# Designing a minibinder for a Lactobacillus PTS enzyme IIA component

The target is the enzyme IIA component of the PTS system from Lactobacillus.

Target sequence: MTEELLKAESCFVLRAEDRADMFAQVYKKLLEQGLVAAGFLDQVVDREEDFPTGLASCNLAPDLPNLAFPHTEGCFVKEQRVVPIKLLAPVSFKSMVDPSRELPVGFCFMLLDQKADGQAELLARTMTFLSQAEPAALSRIFAQTDPAGLYSALREEGF

Starting minibinder: NPPKSIEEILEIAKSLLARLRELIDDGSGDSREFTKLIEEAEELIEELENNKDPTRSDIAKIALLFFEFQYLLRARRRARRRRQ

Co-folded model of the target and the binder:
């Protein structure tokens, strides 16, 4: 990434009861940091229900957690960021490719961008990283249980 | 269950292509962005049919196609709500 899209204060490690709880916890942090506007929580919850972002990771590398890429309309975003979120216990998301299926997701990359097409660019950059990183490096990143460790592992691998 | 083979990945890409073509056949709004996405899906399908060993890059392309598809659906729904 050519600019500081990844920030240590925006890397999270958390436990949530379900997807709505996860979004609520992350929203509080992002709001306190001035990264999002009021209304972001309702929008990300509604968007994920209508357009699920869960992705099965088995084809990226063996033994990786399933992923999700939650995002909103840009009008609820104040700053561009990729927000990594380690989930200490799986949270159910519906599959992007088959919304009738639920996936136990262990890690999210929340995409924040004000521009209409900017979130697709953040996803493209994130997927490029995931496709090029060594499988062992991905396993180490997704196994982190400390926010500072998660940030450092991603930076060391060139995220 | 997550996809584990070239056949499953190819079926996913073909399913997306069928959904895109159905939306264009419905005559909905401006179809230029859907047509571009169809071309991208067709290119991926051809690549997978010619190369039976799918890469992590192929999986990344599938995720991007579905993400862009969802974006176009949201834009289309907003545009239709503004019309009669």
């Amino acid at each position: 990434m050519t600019e500081e899209l990844l920030k240590a204060e925006s890397c999270f490690v958390l436990r949530a009861e379900d997807r709505a709880d996860m979004f609520a916890q992350v929203y509080k942090k992002l709001l306190e940091q001035g990264l999002v506007a009021a209304g972001f929580l309702d929008q990300v919850v509604d968007r994920e229900e209508d357009f699920p972002t869960g992705l099965a990771s088995c084809n990226l590398a063996p033994d990786l957690p399933n992923l999700a890429f939650p995002h909103t309309e840009g009008c609820f975003v104040k700053e561009q960021r990729v927000v990594p979120i380690k989930l200490l216990a799986p949270v159910s998301f519906k599959s992007m490719v088959d919304p009738s299926r639920e996936l136990p997701v262990g890690f999210c990359f929340m995409l924040l961008d004000q521009k209409a097409d900017g979130q697709a660019e953040l996803l493209a950059r994130t997927m490029t990283f995931l496709s090029q990183a060594e499988p062992a490096a991905l396993s180490r990143i997704f196994a982190q249980t400390d926010p500072a460790g998660l940030y450092s592992a991603l930076r060391e691998e060139g995220f | 269950n997550p996809p584990k083979s070239i056949e499953e990945i190819l079926e996913i890409a073909k399913s997306l292509l069928a959904r895109l073509r159905e939306l264009i056949d419905d005559g909905s709004g401006d179809s230029r962005e859907f047509t571009k996405l169809i071309e991208e899906a067709e290119e991926l399908i051809e690549e997978l049919e010619n190369n039976k060993d799918p890469t992590r890059s192929d999986i990344a392309k599938i995720a991007l196609l579905f993400f862009e598809f969802q974006y176009l659906l949201r834009a289309r729904r907003r545009a239709r709500r503004r019309r009669q």

All structures and binding outcomes here are computed predictions, with no measured affinity behind them.

## Design 1

Q: What do R56→Y and I62→V, both in the binder's third helix, do to the starting design?

A: Predicted affinity decreases. R56 originally hydrogen-bonds to the backbone of target L130, S131 and A133, while I62 only grazes target V97. The mutant cannot be placed reliably, so its contacts are unknown. Losing arginine's reach and hydrogen-bond donors is the likelier cause, though neither mutation is tested alone. The start remains the incumbent, the best design so far.

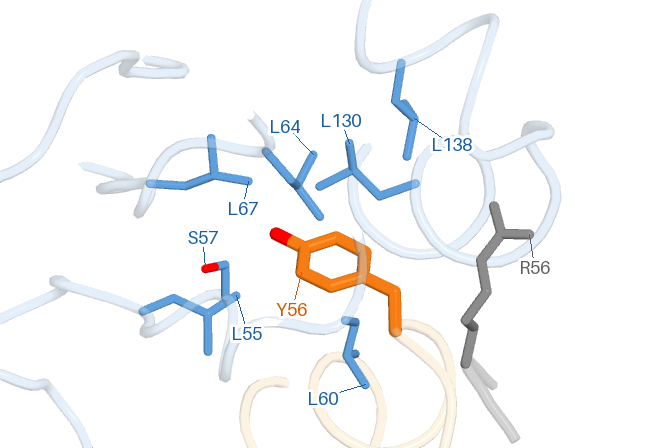
R56→Y near target L60, L130 and L138, with the old side chain gray, the new one orange and target residues blue. The close-ups each come from a single predicted structure, whose polar contacts are dashed; the text counts only contacts that most of the models share.

## Design 2

Q: How does N1→Y, at the tip of the binder's opening loop, fare?

A: This design is more likely to bind, by the model. N1 has no lasting contact, whereas Y1 rests against target L103 and hydrogen-bonds to the backbone of E102. Binder K4 also gains a backbone hydrogen bond to target N59. The larger residue seems to help moor the loop, and Y1 is carried forward.

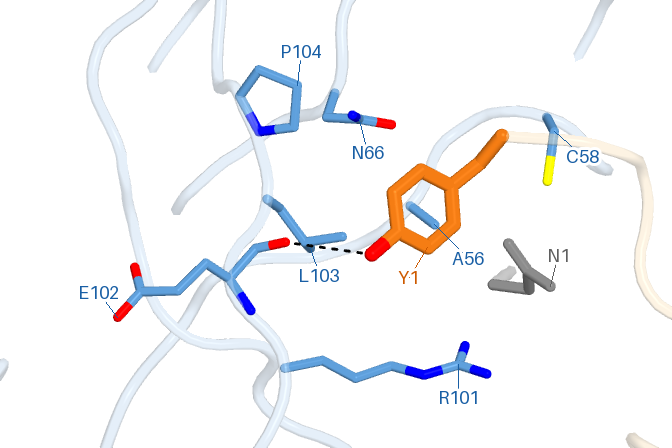
N1→Y beside target R101, E102 and L103, with the old binder laid onto the new pose.

## Design 3

Q: What happens with I59→R in the third helix?

A: Predicted affinity decreases sharply. I59 lies against target N59 and L60, but arginine keeps only N59. Binder F67 picks up target M96, which does not make up the difference. A charged side chain probably suits the greasy surface of L60 poorly. The incumbent keeps I59.

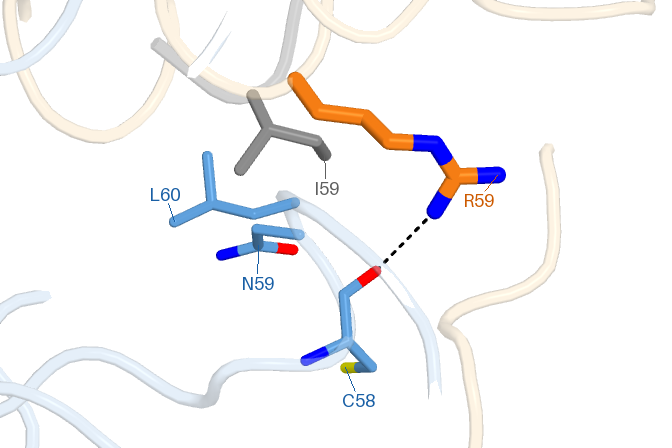
I59→R beside target C58, N59 and L60.

## Design 4

Q: What follows from pairing I9→L in the first helix with R77→F in the third?

A: The pair is computed to be unfavorable. L9 loses the faint contact of I9 with target N59. F77 still meets target F51 but cannot form the salt bridge that R77 makes with target D50. That lost charge pair may be the main cost, even though binder R74 gains a bridge to target E73. Neither mutation is kept.

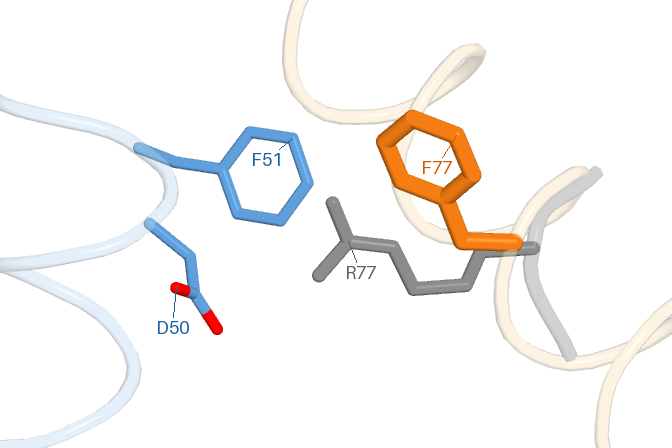
R77→F beside target D50 and F51.

## Design 5

Q: How does the third helix respond to A60→L?

A: The mutation is predicted to diminish binding. Alanine touches only target M127, and leucine adds target L60, L130 and S131. Farther along, however, binder F67 loses target L111, Q70 loses its hydrogen bond to target P52, and L73 leaves target F51. The extra bulk may lever the helix out of its seat, so A60 stays.

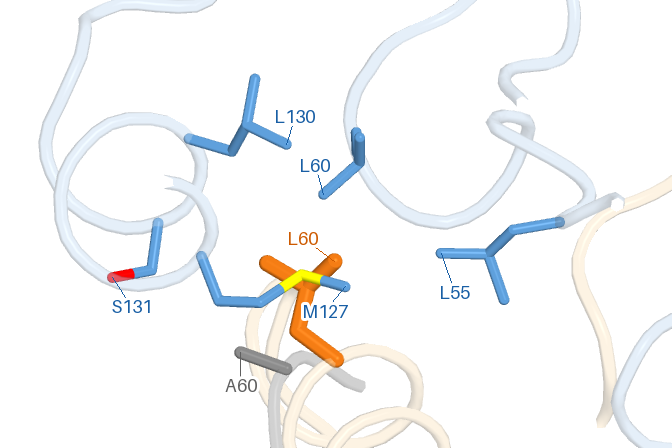
A60→L among target L55, L60, M127, L130 and S131.

## Design 6

Q: What comes of Y1→V together with F66→W in the third helix?

A: The design is far less likely to bind, by the model, and its position on the target is uncertain. In the incumbent, Y1 engages target E102 and L103, and F66 covers target M96 and V97. Valine may be too short for the first role, or tryptophan too large for the second. Both are discarded.

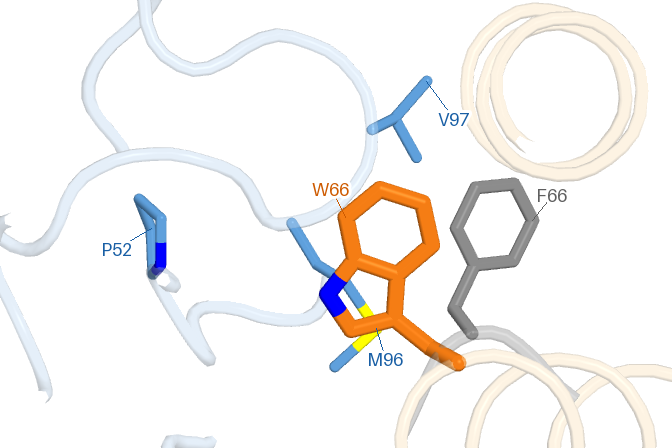
F66→W near target P52, M96 and V97.

## Design 7

Q: What does Y1→S do on its own?

A: It is computed to be strongly unfavorable. Serine holds neither target E102 nor L103, and the backbone hydrogen bond from binder K4 to target N59 disappears. This undoes the gains of design 2 and supports the idea that a small polar residue leaves the loop unmoored, though the contacts do not explain so large a drop. Y1 remains.

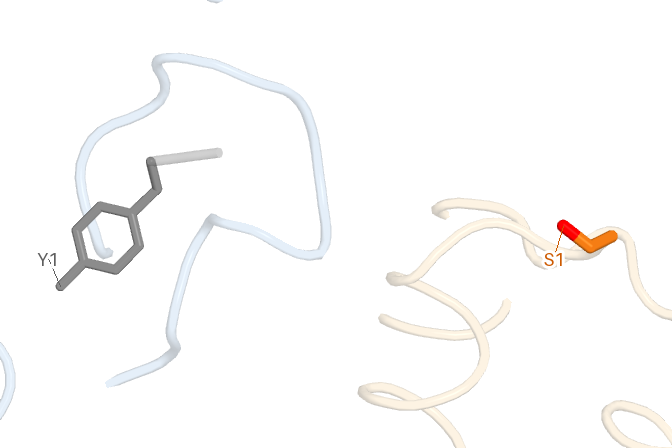
Y1→S with the old binder laid onto the new pose and no target residue close enough to draw.

## Design 8

Q: How do K4→H in the opening loop and Q70→V in the third helix fare?

A: Predicted affinity falls steeply, and no dependable binding arrangement emerges. Histidine might ease the repulsion between K4 and target R101, but no net benefit appears. Q70 touches target F51 and hydrogen-bonds to the backbone of P52, a bond that valine's side chain cannot make. The cause is unresolved, and the incumbent stands.

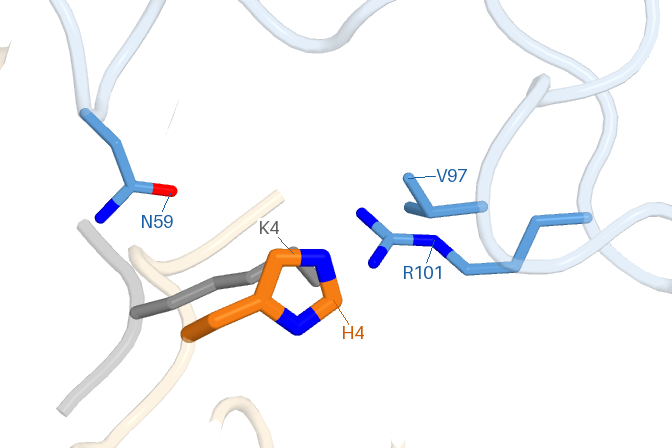
K4→H near target N59, V97 and R101.

## Design 9

Q: What about Q70→I with R74→Y, one helical turn apart?

A: Together they are predicted to diminish binding greatly, and the modelled complex is too uncertain to read. R74 lies against target F51 and the like-charged R47, so tyrosine removes a possible repulsion, but also a charge that can pair with target E73. Isoleucine, like valine before it, puts a β-branched side chain at position 70, which may fit badly. Neither is adopted.

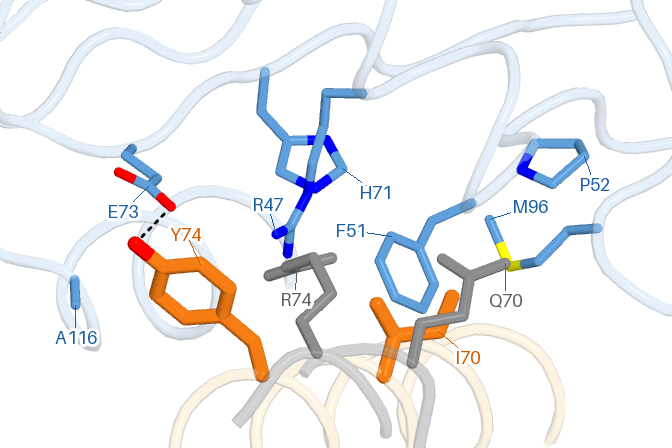
R74→Y and Q70→I near target R47, F51, P52, H71 and E73.

## Design 10

Q: What is the effect of S57→Q and I59→W, early in the third helix?

A: Predicted affinity increases greatly. S57 hardly reaches target S131, while the longer Q57 rests on it and hydrogen-bonds to its backbone. W59 keeps target N59 and L60, adds L55 and hydrogen-bonds to the backbone of A56. Unlike arginine, tryptophan offers a broad nonpolar face along with its donor, which plausibly suits this loop.

Elsewhere, binder P3 meets target C58, L64 meets target M127, and R74 bridges to target E73. The two mutations share the credit and both enter the incumbent.

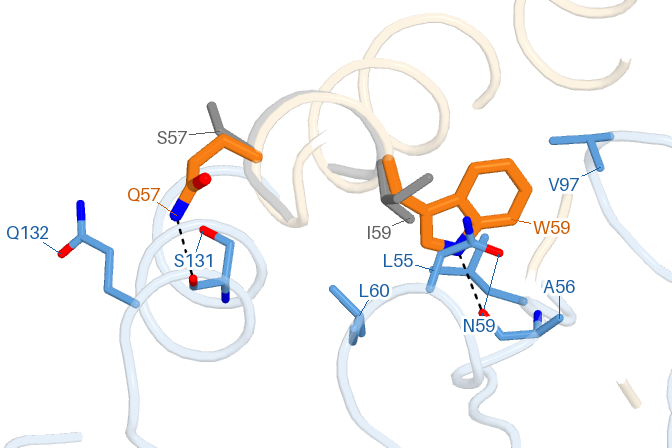
I59→W and S57→Q with target L55, A56, N59, L60 and S131.

## Design 11

Q: What results from Y1→M with L64→W in the third helix?

A: Predicted affinity is essentially unchanged. M1 trades target E102, L103 and P104 for C58, so another sizeable residue can apparently find a foothold. W64 keeps target L123 and A124 but loses M127, which binder A63 now touches. Gains and losses may cancel, and the incumbent is retained.

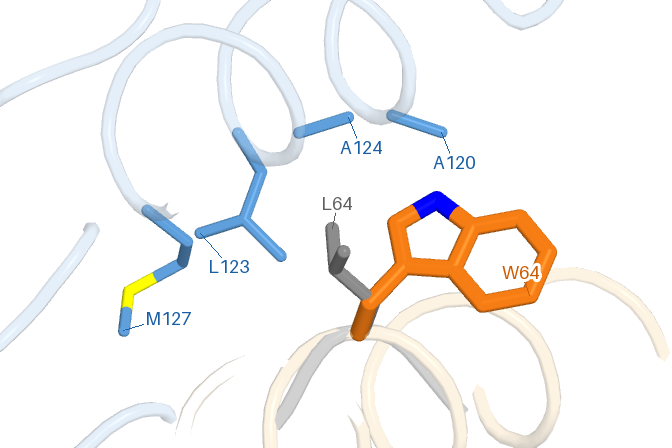
L64→W beside target A120, L123, A124 and M127.

## Design 12

Q: How do F67→Y and Q70→R, in the middle of the third helix, turn out?

A: This design is less likely to bind, by the model. F67 sits among target H71, L111, Q119, A120 and L123. Tyrosine loses L111, perhaps because its hydroxyl is unwelcome in that nonpolar spot. R70 keeps target F51, reaches P99 and shifts its hydrogen bond from the backbone of P52 to that of M96, while binder L73 loses F51. Either mutation could be responsible, and both are dropped.

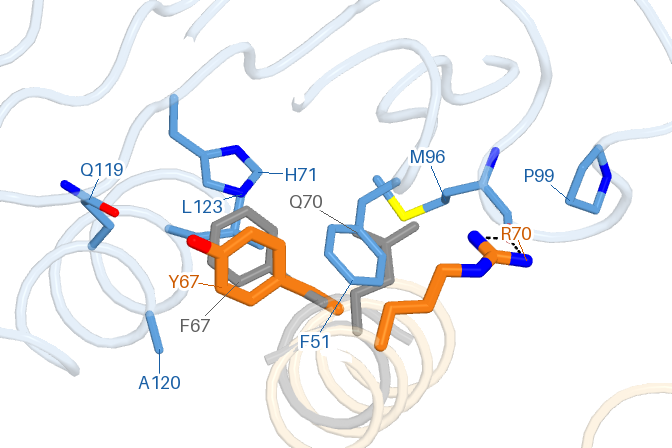
F67→Y and Q70→R with target F51, H71, M96, P99 and L123.

## Design 13

Q: What does A63→V do in the third helix?

A: It is computed to be unfavorable. Valine keeps alanine's contact with target L55 and adds M96 and M127, but binder W59 loses its hydrogen bond to target A56 and now touches V97. As at position 60, a larger side chain seems to win local contacts by disturbing more useful ones. A63 is kept.

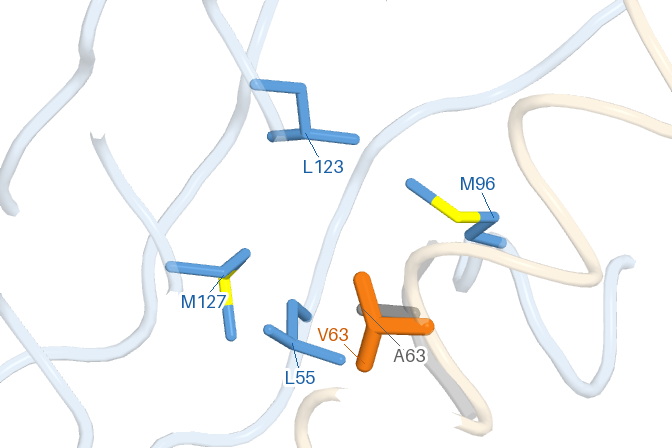
A63→V among target L55, M96, L123 and M127.

## Design 14

Q: How does the third helix take F66→M with Q70→A?

A: The pair is computed to be about neutral. Methionine covers target M96 and V97, as phenylalanine does. A70 still touches target F51 but gives up the hydrogen bond to P52. That bond therefore looks dispensable in this setting, and its loss alone may not explain designs 8 and 9. The incumbent is unchanged.

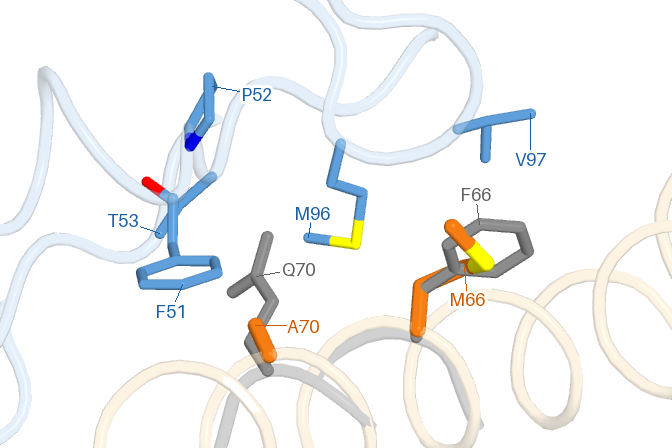
Q70→A and F66→M near target F51, P52, M96 and V97.

## Design 15

Q: What happens when the neighboring mutations F66→H and F67→L are combined?

A: Predicted affinity decreases by a wide margin. H66 retains target M96 and V97 and adds a hydrogen bond to the M96 backbone. L67 keeps target L123 and gains M96 but loses H71, L111, Q119 and A120. Binder K4 and Q57 also lose their hydrogen bonds to the target. An underfilled pocket at position 67 is a plausible cause, although the polar histidine may contribute. Both phenylalanines stay.

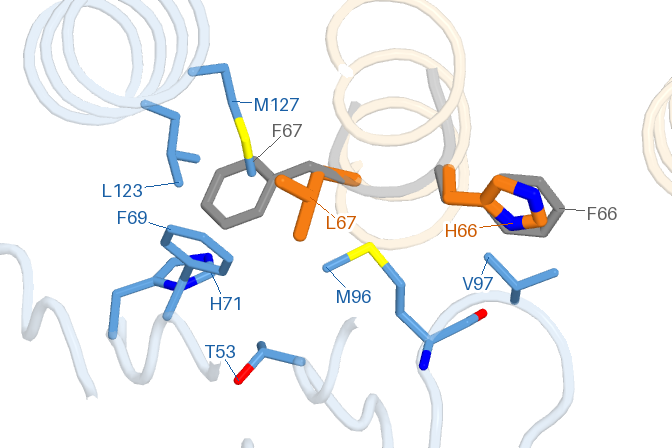
F67→L and F66→H near target H71, M96, V97 and L123.

## Design 16

Q: What do L64→I and Y71→L, both in the third helix, bring?

A: They are predicted to boost binding. I64 keeps the contacts of leucine with target L123, A124 and M127. L71 gives up the contacts of tyrosine with target H71, A116 and Q119, including a hydrogen bond to Q119, and settles against A120. Meanwhile binder A63 gains target M127, F67 gains target M96, and R78 lies closer along target E73. The helix may seat more snugly, but neither mutation can be credited alone. Both are carried forward.

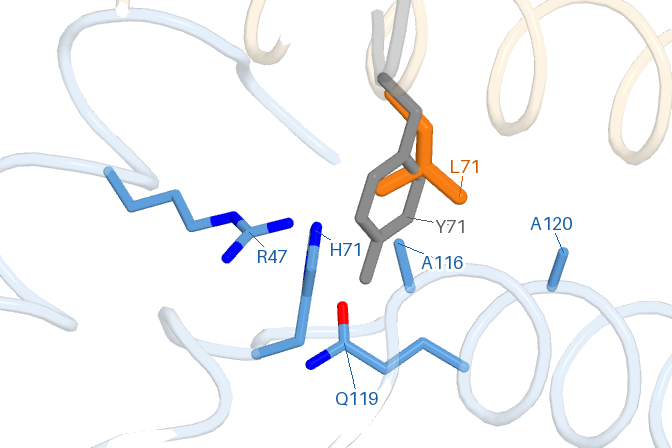
Y71→L near target H71, A116, Q119 and A120.

## The best design

Design 16 is the overall best, combining N1→Y, S57→Q, I59→W, L64→I and Y71→L. It has a confidently modelled interface and is far more likely to bind than the start, by the model.

Final sequence: YPPKSIEEILEIAKSLLARLRELIDDGSGDSREFTKLIEEAEELIEELENNKDPTRQDWAKIAILFFEFQLLLRARRRARRRRQ

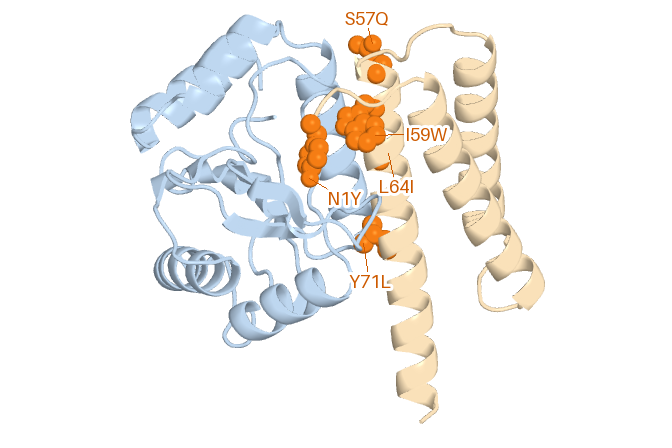
The final complex, with the target pale blue, the binder pale orange and the side chains that differ from the start as orange spheres.

## What this target wants

The predictions favor a binder whose third helix carries the interface, with a nonpolar middle and polar ends. F67 fills the pocket around target H71, L111 and L123. F66 covers target M96 and V97, where methionine also appears tolerable. Aliphatic I64 and L71 meet the target helix running from A120 to M127, and A60 and A63 are best left small.

At one end, the favored residues are R56 and Q57, hydrogen-bonding to the target backbone around S131, and the aromatic W59, lying across target L55, N59 and L60. At the other, binder Q70, L73, R74 and R77 surround target F51, while R77 pairs with target D50, and R74 and R78 with target E73. A sizeable residue at binder position 1 is also favored, although Y1 has no steady contact in the final model.

Single mutations argue against arginine at binder position 59, serine at 1 and extra bulk at 60 or 63. With less certainty, paired mutations argue against replacing R56, F67, R74 or R77, and against β-branched residues at 70. The predictions favor added contacts mainly when the rest of the helix keeps its fit.